# Reviewing a minibinder against a DUF4142 protein

A phenylalanine on one of the target's helices lies at the centre of this binding site, with hydrophobic and charged side chains around it. The target is a DUF4142 domain-containing protein from Acidihalobacter ferrooxydans, and the binder is a helical, 77-residue minibinder.

Target sequence: MFSLRRSHVARIAGAASLFACVALPLQAMAANTSAAKPVEPNVQSAQAQQSSPAQLQQQYIAVRRELMQIKAKAEHDDPALIKQSEQYRKELFAAMKKNGSDPQKMIESFNSMAAKLKDKTLPEAKRKALLGELRGLQMSFFAAEHKAMQEPALQATSKKLEEATLAAMRKTNSNTDKLIKEMQVLQGKLLKAQAGAAPTK

Starting binder: DKLYILLAFDIEQKLSPEERELYDELFVPAKNKLINFAKEIAKEKGLSEEEEKELENYLFGKFKYFLAIFLKIIFKK

Structure prediction before any mutation:
Amino acid sequence: MFSLRRSHVARIAGAASLFACVALPLQAMAANTSAAKPVEPNVQSAQAQQSSPAQLQQQYIAVRRELMQIKAKAEHDDPALIKQSEQYRKELFAAMKKNGSDPQKMIESFNSMAAKLKDKTLPEAKRKALLGELRGLQMSFFAAEHKAMQEPALQATSKKLEEATLAAMRKTNSNTDKLIKEMQVLQGKLLKAQAGAAPTK
Amino acid sequence: DKLYILLAFDIEQKLSPEERELYDELFVPAKNKLINFAKEIAKEKGLSEEEEKELENYLFGKFKYFLAIFLKIIFKK
């Protein structure tokens, strides 16, 4: 069976939560998800045929923005999705804590590092040490999340939330699946262009 | 989830020069760690090369989204 869906990969990685980034303060995430409402979501995809890397990026942004607006409207029209997402986050954090990782303390550590990094007078050596700690803590959070996601009950909850979210988006806008496919095509083209321009070590 | 990477990319486009400089400093060194993490998971789960590549992309998007939220906290007025 051949899988091209990010949801399948996300469940494998243990990082399928819509709230994986909720580890940061919810206020910042809420502001981000609610701010981008386009006036009219009826343009786009016609430019995919003749695209430089910059044009591919702009097309990808446009498709992403449209999908985000569909999701936001679906959540506005069905507040139970937000509650379902919060329930999933609670179950994920409980599983992480059971496995010896306290996600709430990790979040507090992220916030503490953010406060220290705001200090523009911070000596460079201390700044670099904090950045190293931040990267390490984030990788530890991903690893702990992955370990928790090995629980079948949590996988089932994540799958139900994903299915409910997609169903609500389809009800809100019949172009949802078309836009998802367009996004996946553009993402693949961008990844191919990035691999040619910016090799990893 | 399919929409997670979408949020990261939108925020990434709205970064100020200061935010972008710190963003690059955080993401570039993390990239190799994310690749290695994907390899570990792929070995554990018996993923194909194609599935491993998809996992890499997912982890890149997730990390970028985390960074974008983190940067908004750092540079919030």

That phenylalanine, target F142, initially meets binder L34, F37, K62 and F63 from the second and third helices. All structures and effects on binding here are computed, so they are plausible estimates and not measurements. Each trial modifies the best design so far and is compared with it.

## 1. N57E/K62Y

In the binder's third helix, N57 rests against target L191, while K62 lies on target F142 and forms a salt bridge with E145. The pair of substitutions is predicted to be severely damaging, and no reliable complex emerges. Tyrosine cannot supply the salt bridge, and glutamate brings charge beside a leucine, so either could be responsible. The starting design stays.

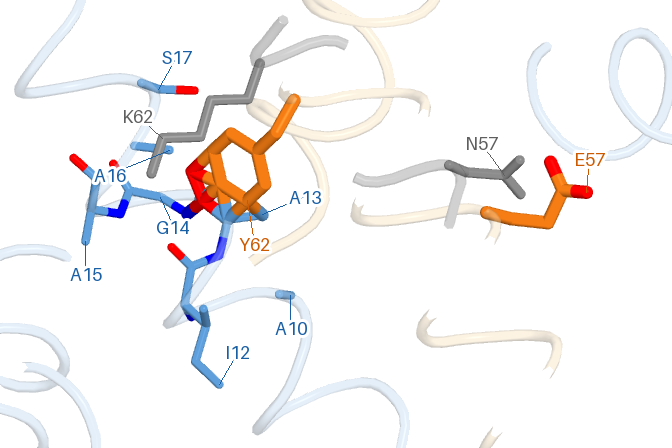
N57E/K62Y near target A10 and I12 to S17, with old side chains gray, new ones orange and target residues blue. Here and below, any dashes link polar atoms that lie close in one sampled model; the discussion ignores those that don't recur across predictions.

## 2. L3W/A8S

Binder L3, in the N-terminal loop, grazes target M68; A8, in the first helix, has no consistent partner. Together the substitutions are predicted to be advantageous and are carried forward. The binder shifts, and W3 lies against target L67, M68 and K71, while S8 remains free. The broader nonpolar surface of tryptophan may explain the gain, although it is not tested alone.

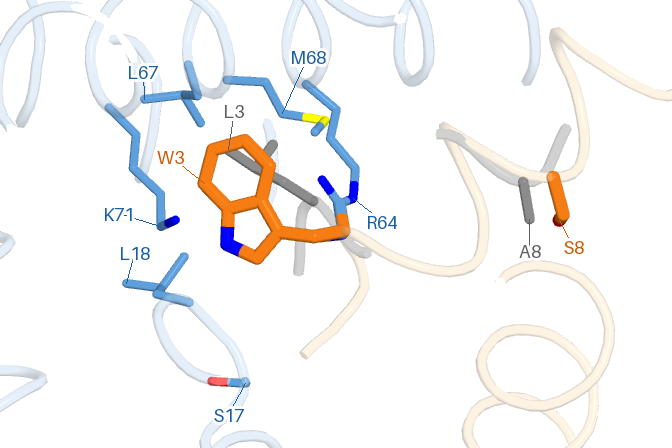
L3W/A8S near target L67, M68 and K71, with the old binder overlaid on the new pose.

## 3. L59M/I74F

Both positions belong to the binder's third helix, where L59 brushes target A13 and F142, and I74 fits against target A114 and L117. The prediction is heavily damaging, with no dependable placement of the binder, so the pair is dropped. Phenylalanine may be too bulky for the spot isoleucine fills, but the methionine could also contribute.

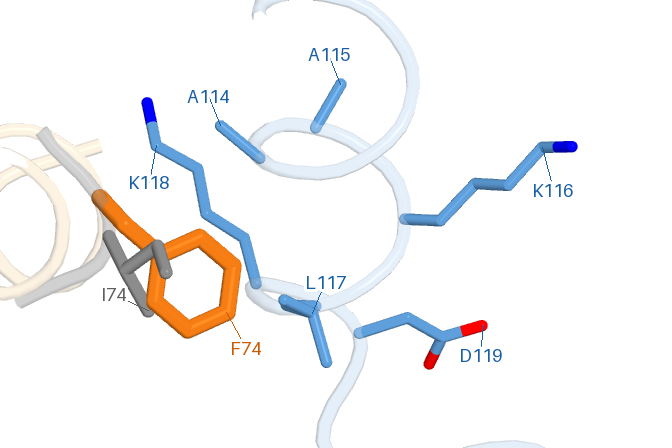
I74F beside target A114 and L117, with the variant overlaid on the earlier pose.

## 4. E54L

Binder E54, also in the third helix, forms a salt bridge with target R6 and leans on L191. Leucine is predicted to be advantageous here and joins the best design so far. In a shifted pose, L54 sits against target Q187 and L191. A nonpolar neighbour for L191 appears to be worth more than the lost charge pair.

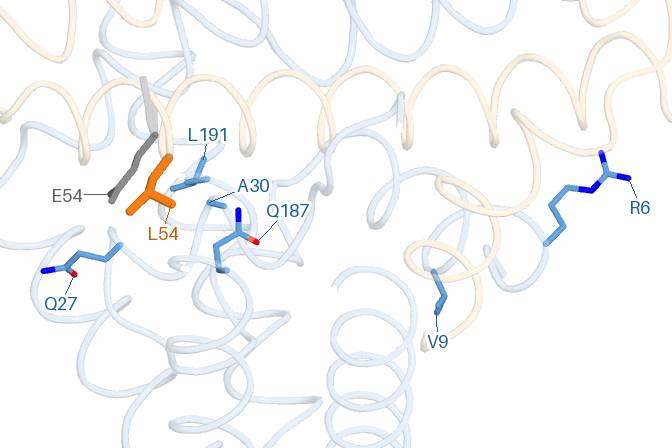
E54L with target R6, Q187 and L191.

## 5. K62R

This trial changes only binder K62, the lysine spanning target F142 and E145. Arginine is predicted to be tolerated, with no clear gain, and lysine stays. R62 preserves both interactions, as expected of another long side chain with a positive tip. The pose moves, and binder I73 loses a backbone hydrogen bond with target K118.

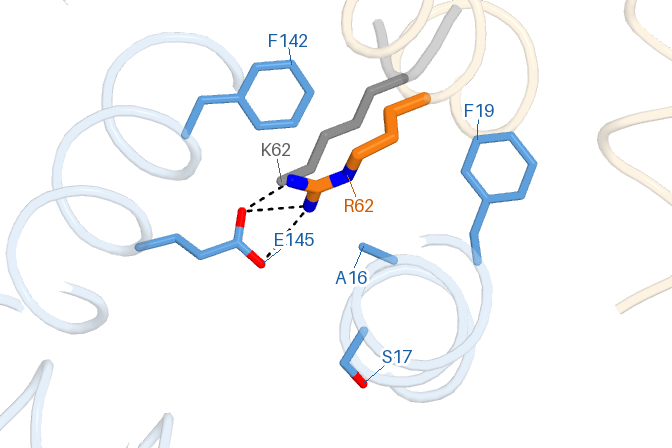
K62R beside target F142 and E145.

## 6. F9Y/K62G

Binder F9, in the first helix, no longer has a regular target partner by this stage, whereas K62 still engages target F142 and E145. This combination is predicted to be highly damaging and is discarded, with no credible pose to inspect. Glycine removes both the packing and the charge, and tends to destabilise helices. It is the likelier cause given the other trials at position 62, though F9Y is not cleared.

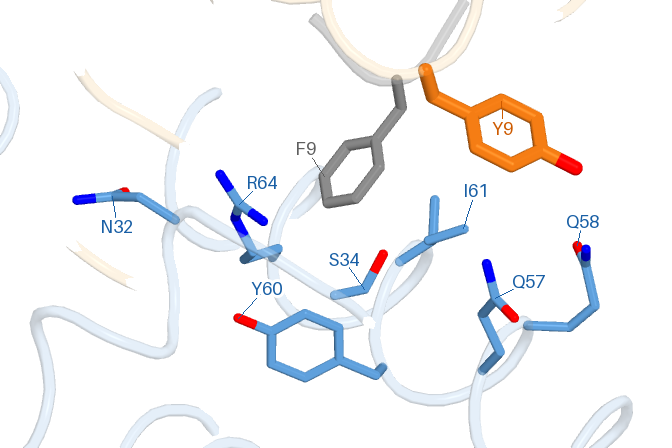
F9Y near target Q57, Y60, I61 and R64, with the variant overlaid on the earlier pose.

## 7. S8A/I74E

Binder S8, which makes no lasting contact, returns to alanine, and I74, against target A114 and L117, becomes glutamate. A strongly damaging effect is predicted: the complex becomes uncertain, and neither substitution is kept. Since the starting design docks with A8, suspicion falls on placing a charge against a nonpolar patch. With trial 3, this suggests position 74 suits a moderately sized aliphatic side chain.

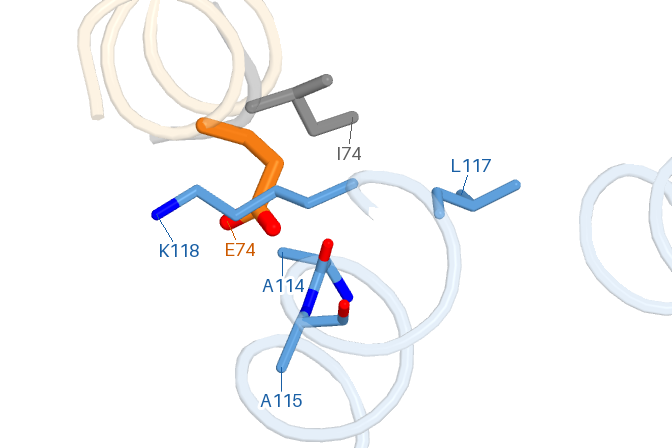
I74E beside target A114 and L117, with the variant overlaid on the earlier pose.

## 8. A30E/F63D

A30, in the binder's second helix, only skims target R135, while F63, in the third, presses on target Q138 and F142. Introducing these acids is predicted to be very damaging and leaves no trustworthy pose. Aspartate probably cannot replace an aromatic ring against F142, though A30E may share the blame. The best design so far is unchanged.

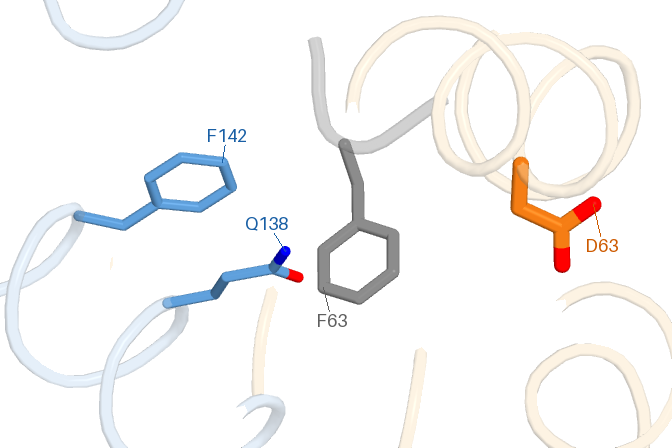
F63D beside target Q138 and F142, with the variant overlaid on the earlier pose.

## 9. Y4F

Binder Y4 sits in the N-terminal loop and currently has no persistent target contact. Removing its hydroxyl is predicted to be damaging, so tyrosine stays. The pose shifts, but F4 finds no partner either, and the contacts do not explain the loss.

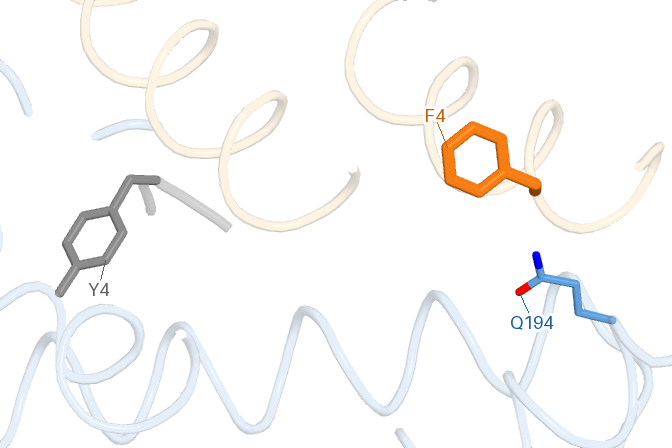
Y4F near target Q194, with the old binder overlaid on the new pose.

## 10. K2V/L59Y

Binder K2 has no stable partner, and L59 makes only glancing contact with target F142. The two substitutions are predicted to be advantageous, and both are retained. Y59 now rests firmly on F142, while V2 just reaches target N32. As the pose adjusts, binder F66 gains contact with target L134 and binder F37 loses target H146. Another aromatic ring against F142 is a plausible explanation, but its effect cannot be separated from that of K2V.

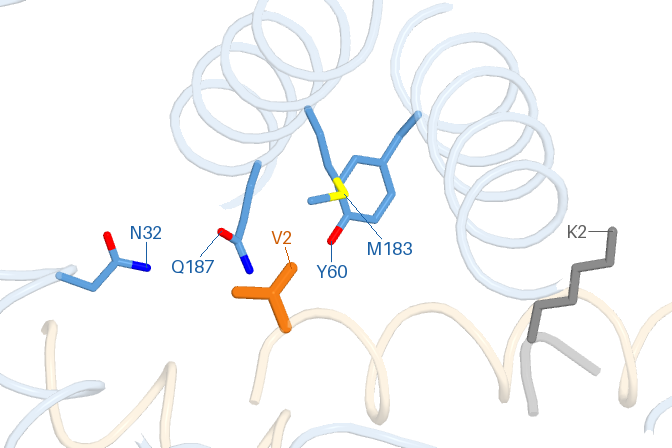
K2V near target N32, with the old binder overlaid on the new pose.

## 11. G61E

G61 lies in the binder's third helix, next to K62, without a steady contact of its own. Glutamate proves severely damaging in the prediction and is rejected. The binder adopts a different pose in which E61 only grazes target R64. The original arrangement may lack room for a large, charged side chain here.

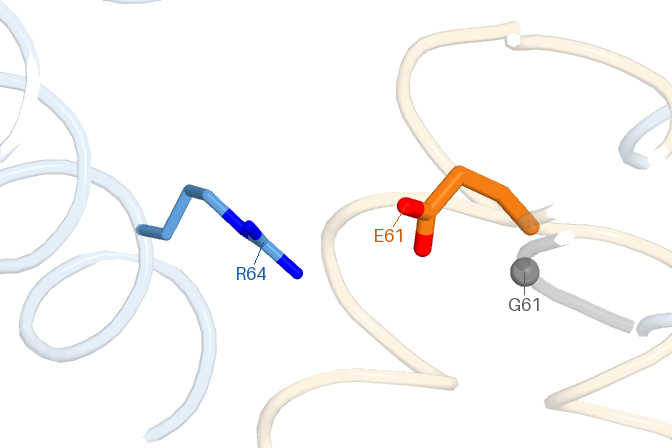
G61E with target R64.

## 12. L26A/Y58A

In the second helix, binder L26 nestles against target L131 and L134; in the third, Y58 covers target M29. Trimming both is predicted to be highly damaging, with no well-defined complex, so the original residues stay. Alanine presumably leaves gaps in the hydrophobic packing, although the trial cannot show which loss matters more.

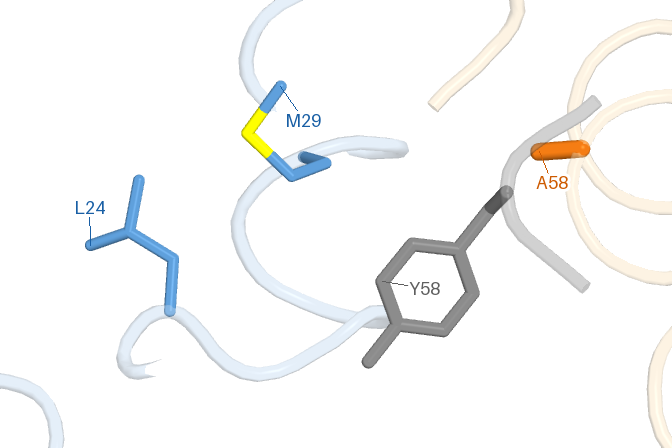
Y58A beside target L24 and M29.

## 13. E25P/L55I

Binder E25, in the second helix, forms salt bridges with target R127 and K128, touches L131 and makes a backbone hydrogen bond with R135, while sitting near the like-charged E124. Binder L55 lies against target L26 and M29. The pair is predicted to be damaging and is set aside.

P25 keeps only the backbone bond, and I55 has no consistent contact. In the shifted pose, binder F37 and F70 gain target H146 and F110, respectively. Those gains apparently fail to offset the lost salt bridges and packing, and proline may also strain the helix.

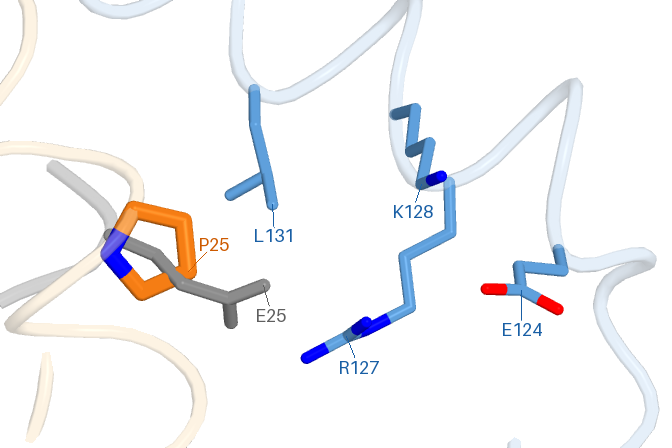
E25P near target E124, R127, K128 and L131.

## 14. W3T/L7S

Binder W3 has by now moved onto target M169, I180 and M183, while L7, in the first helix, lightly touches target C21, R64 and M68. These smaller, polar replacements are predicted to be advantageous and are carried forward.

Neither T3 nor S7 keeps a regular contact. Instead the pose shifts, bringing binder L26 onto target R135, and binder F70 and I73 onto target F110. Releasing the N-terminus may let the main helices seat better. Tryptophan's apparent value in trial 2 may therefore have depended on the earlier pose.

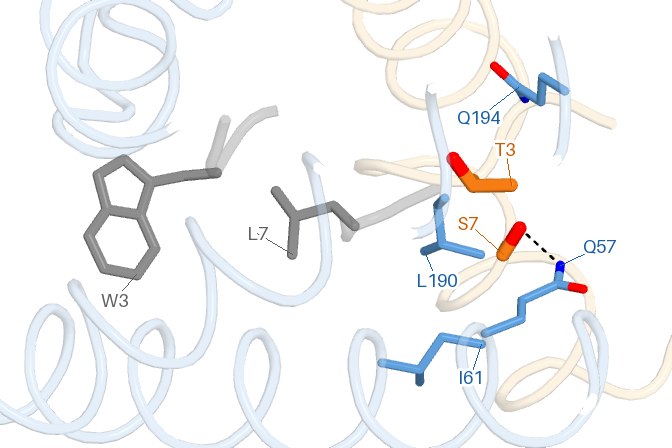
W3T/L7S near target Q57, I61, L190 and Q194, with the old binder overlaid on the new pose.

## 15. S7N

Binder S7 has no settled partner on the target. Asparagine is predicted to be tolerated without improving matters, so serine stays. N7 likewise remains free, although a shift brings binder L6 against target M68. Either small polar residue seems to suit this position.

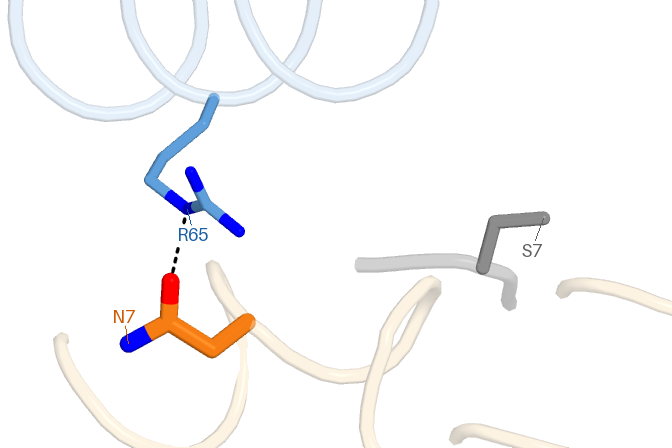
S7N near target R65, with the old binder overlaid on the new pose.

## What the predictions favor

The best design overall comes from trial 14 and carries K2V/L3T/L7S/A8S/E54L/L59Y. It is predicted to be far better than the start, with a confidently modelled interface.

Final binder: DVTYILSSFDIEQKLSPEERELYDELFVPAKNKLINFAKEIAKEKGLSEEEEKLLENYYFGKFKYFLAIFLKIIFKK

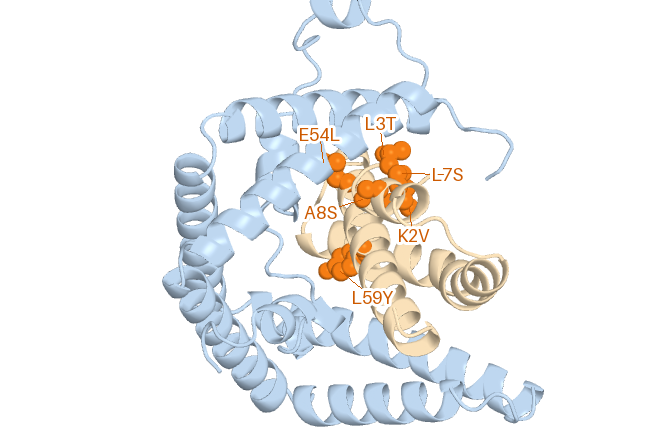
The whole final complex, with the target pale blue, the binder pale orange and side chains that differ from the start as orange spheres.

The predictions favor a hydrophobic face built from the binder's second and third helices. Binder L34, F37, Y59 and F63 surround target F142, and a long, positive side chain at 62, lysine or arginine, covers that ring while reaching target E145. Binder L26, F66, F70 and I73 extend the face over target F110, A114, L117, L131 and L134. Leucine at binder position 54 suits target L191.

Polar partners line the edges: binder E25 with target R127, E12 with target R65, E44 with target H146 and K45 with target Q150. The last three, like several of the hydrophobic contacts, are not tested by substitution. Binder positions 3 and 7 do well with small polar residues in the final pose.

Single substitutions argue against glutamate at binder position 61 and against removing the hydroxyl of Y4. Paired substitutions, with less certain attribution, argue against losing the charge at 62, placing acids at 63 or 74, enlarging I74, trimming L26 and Y58, or combining proline at 25 with isoleucine at 55.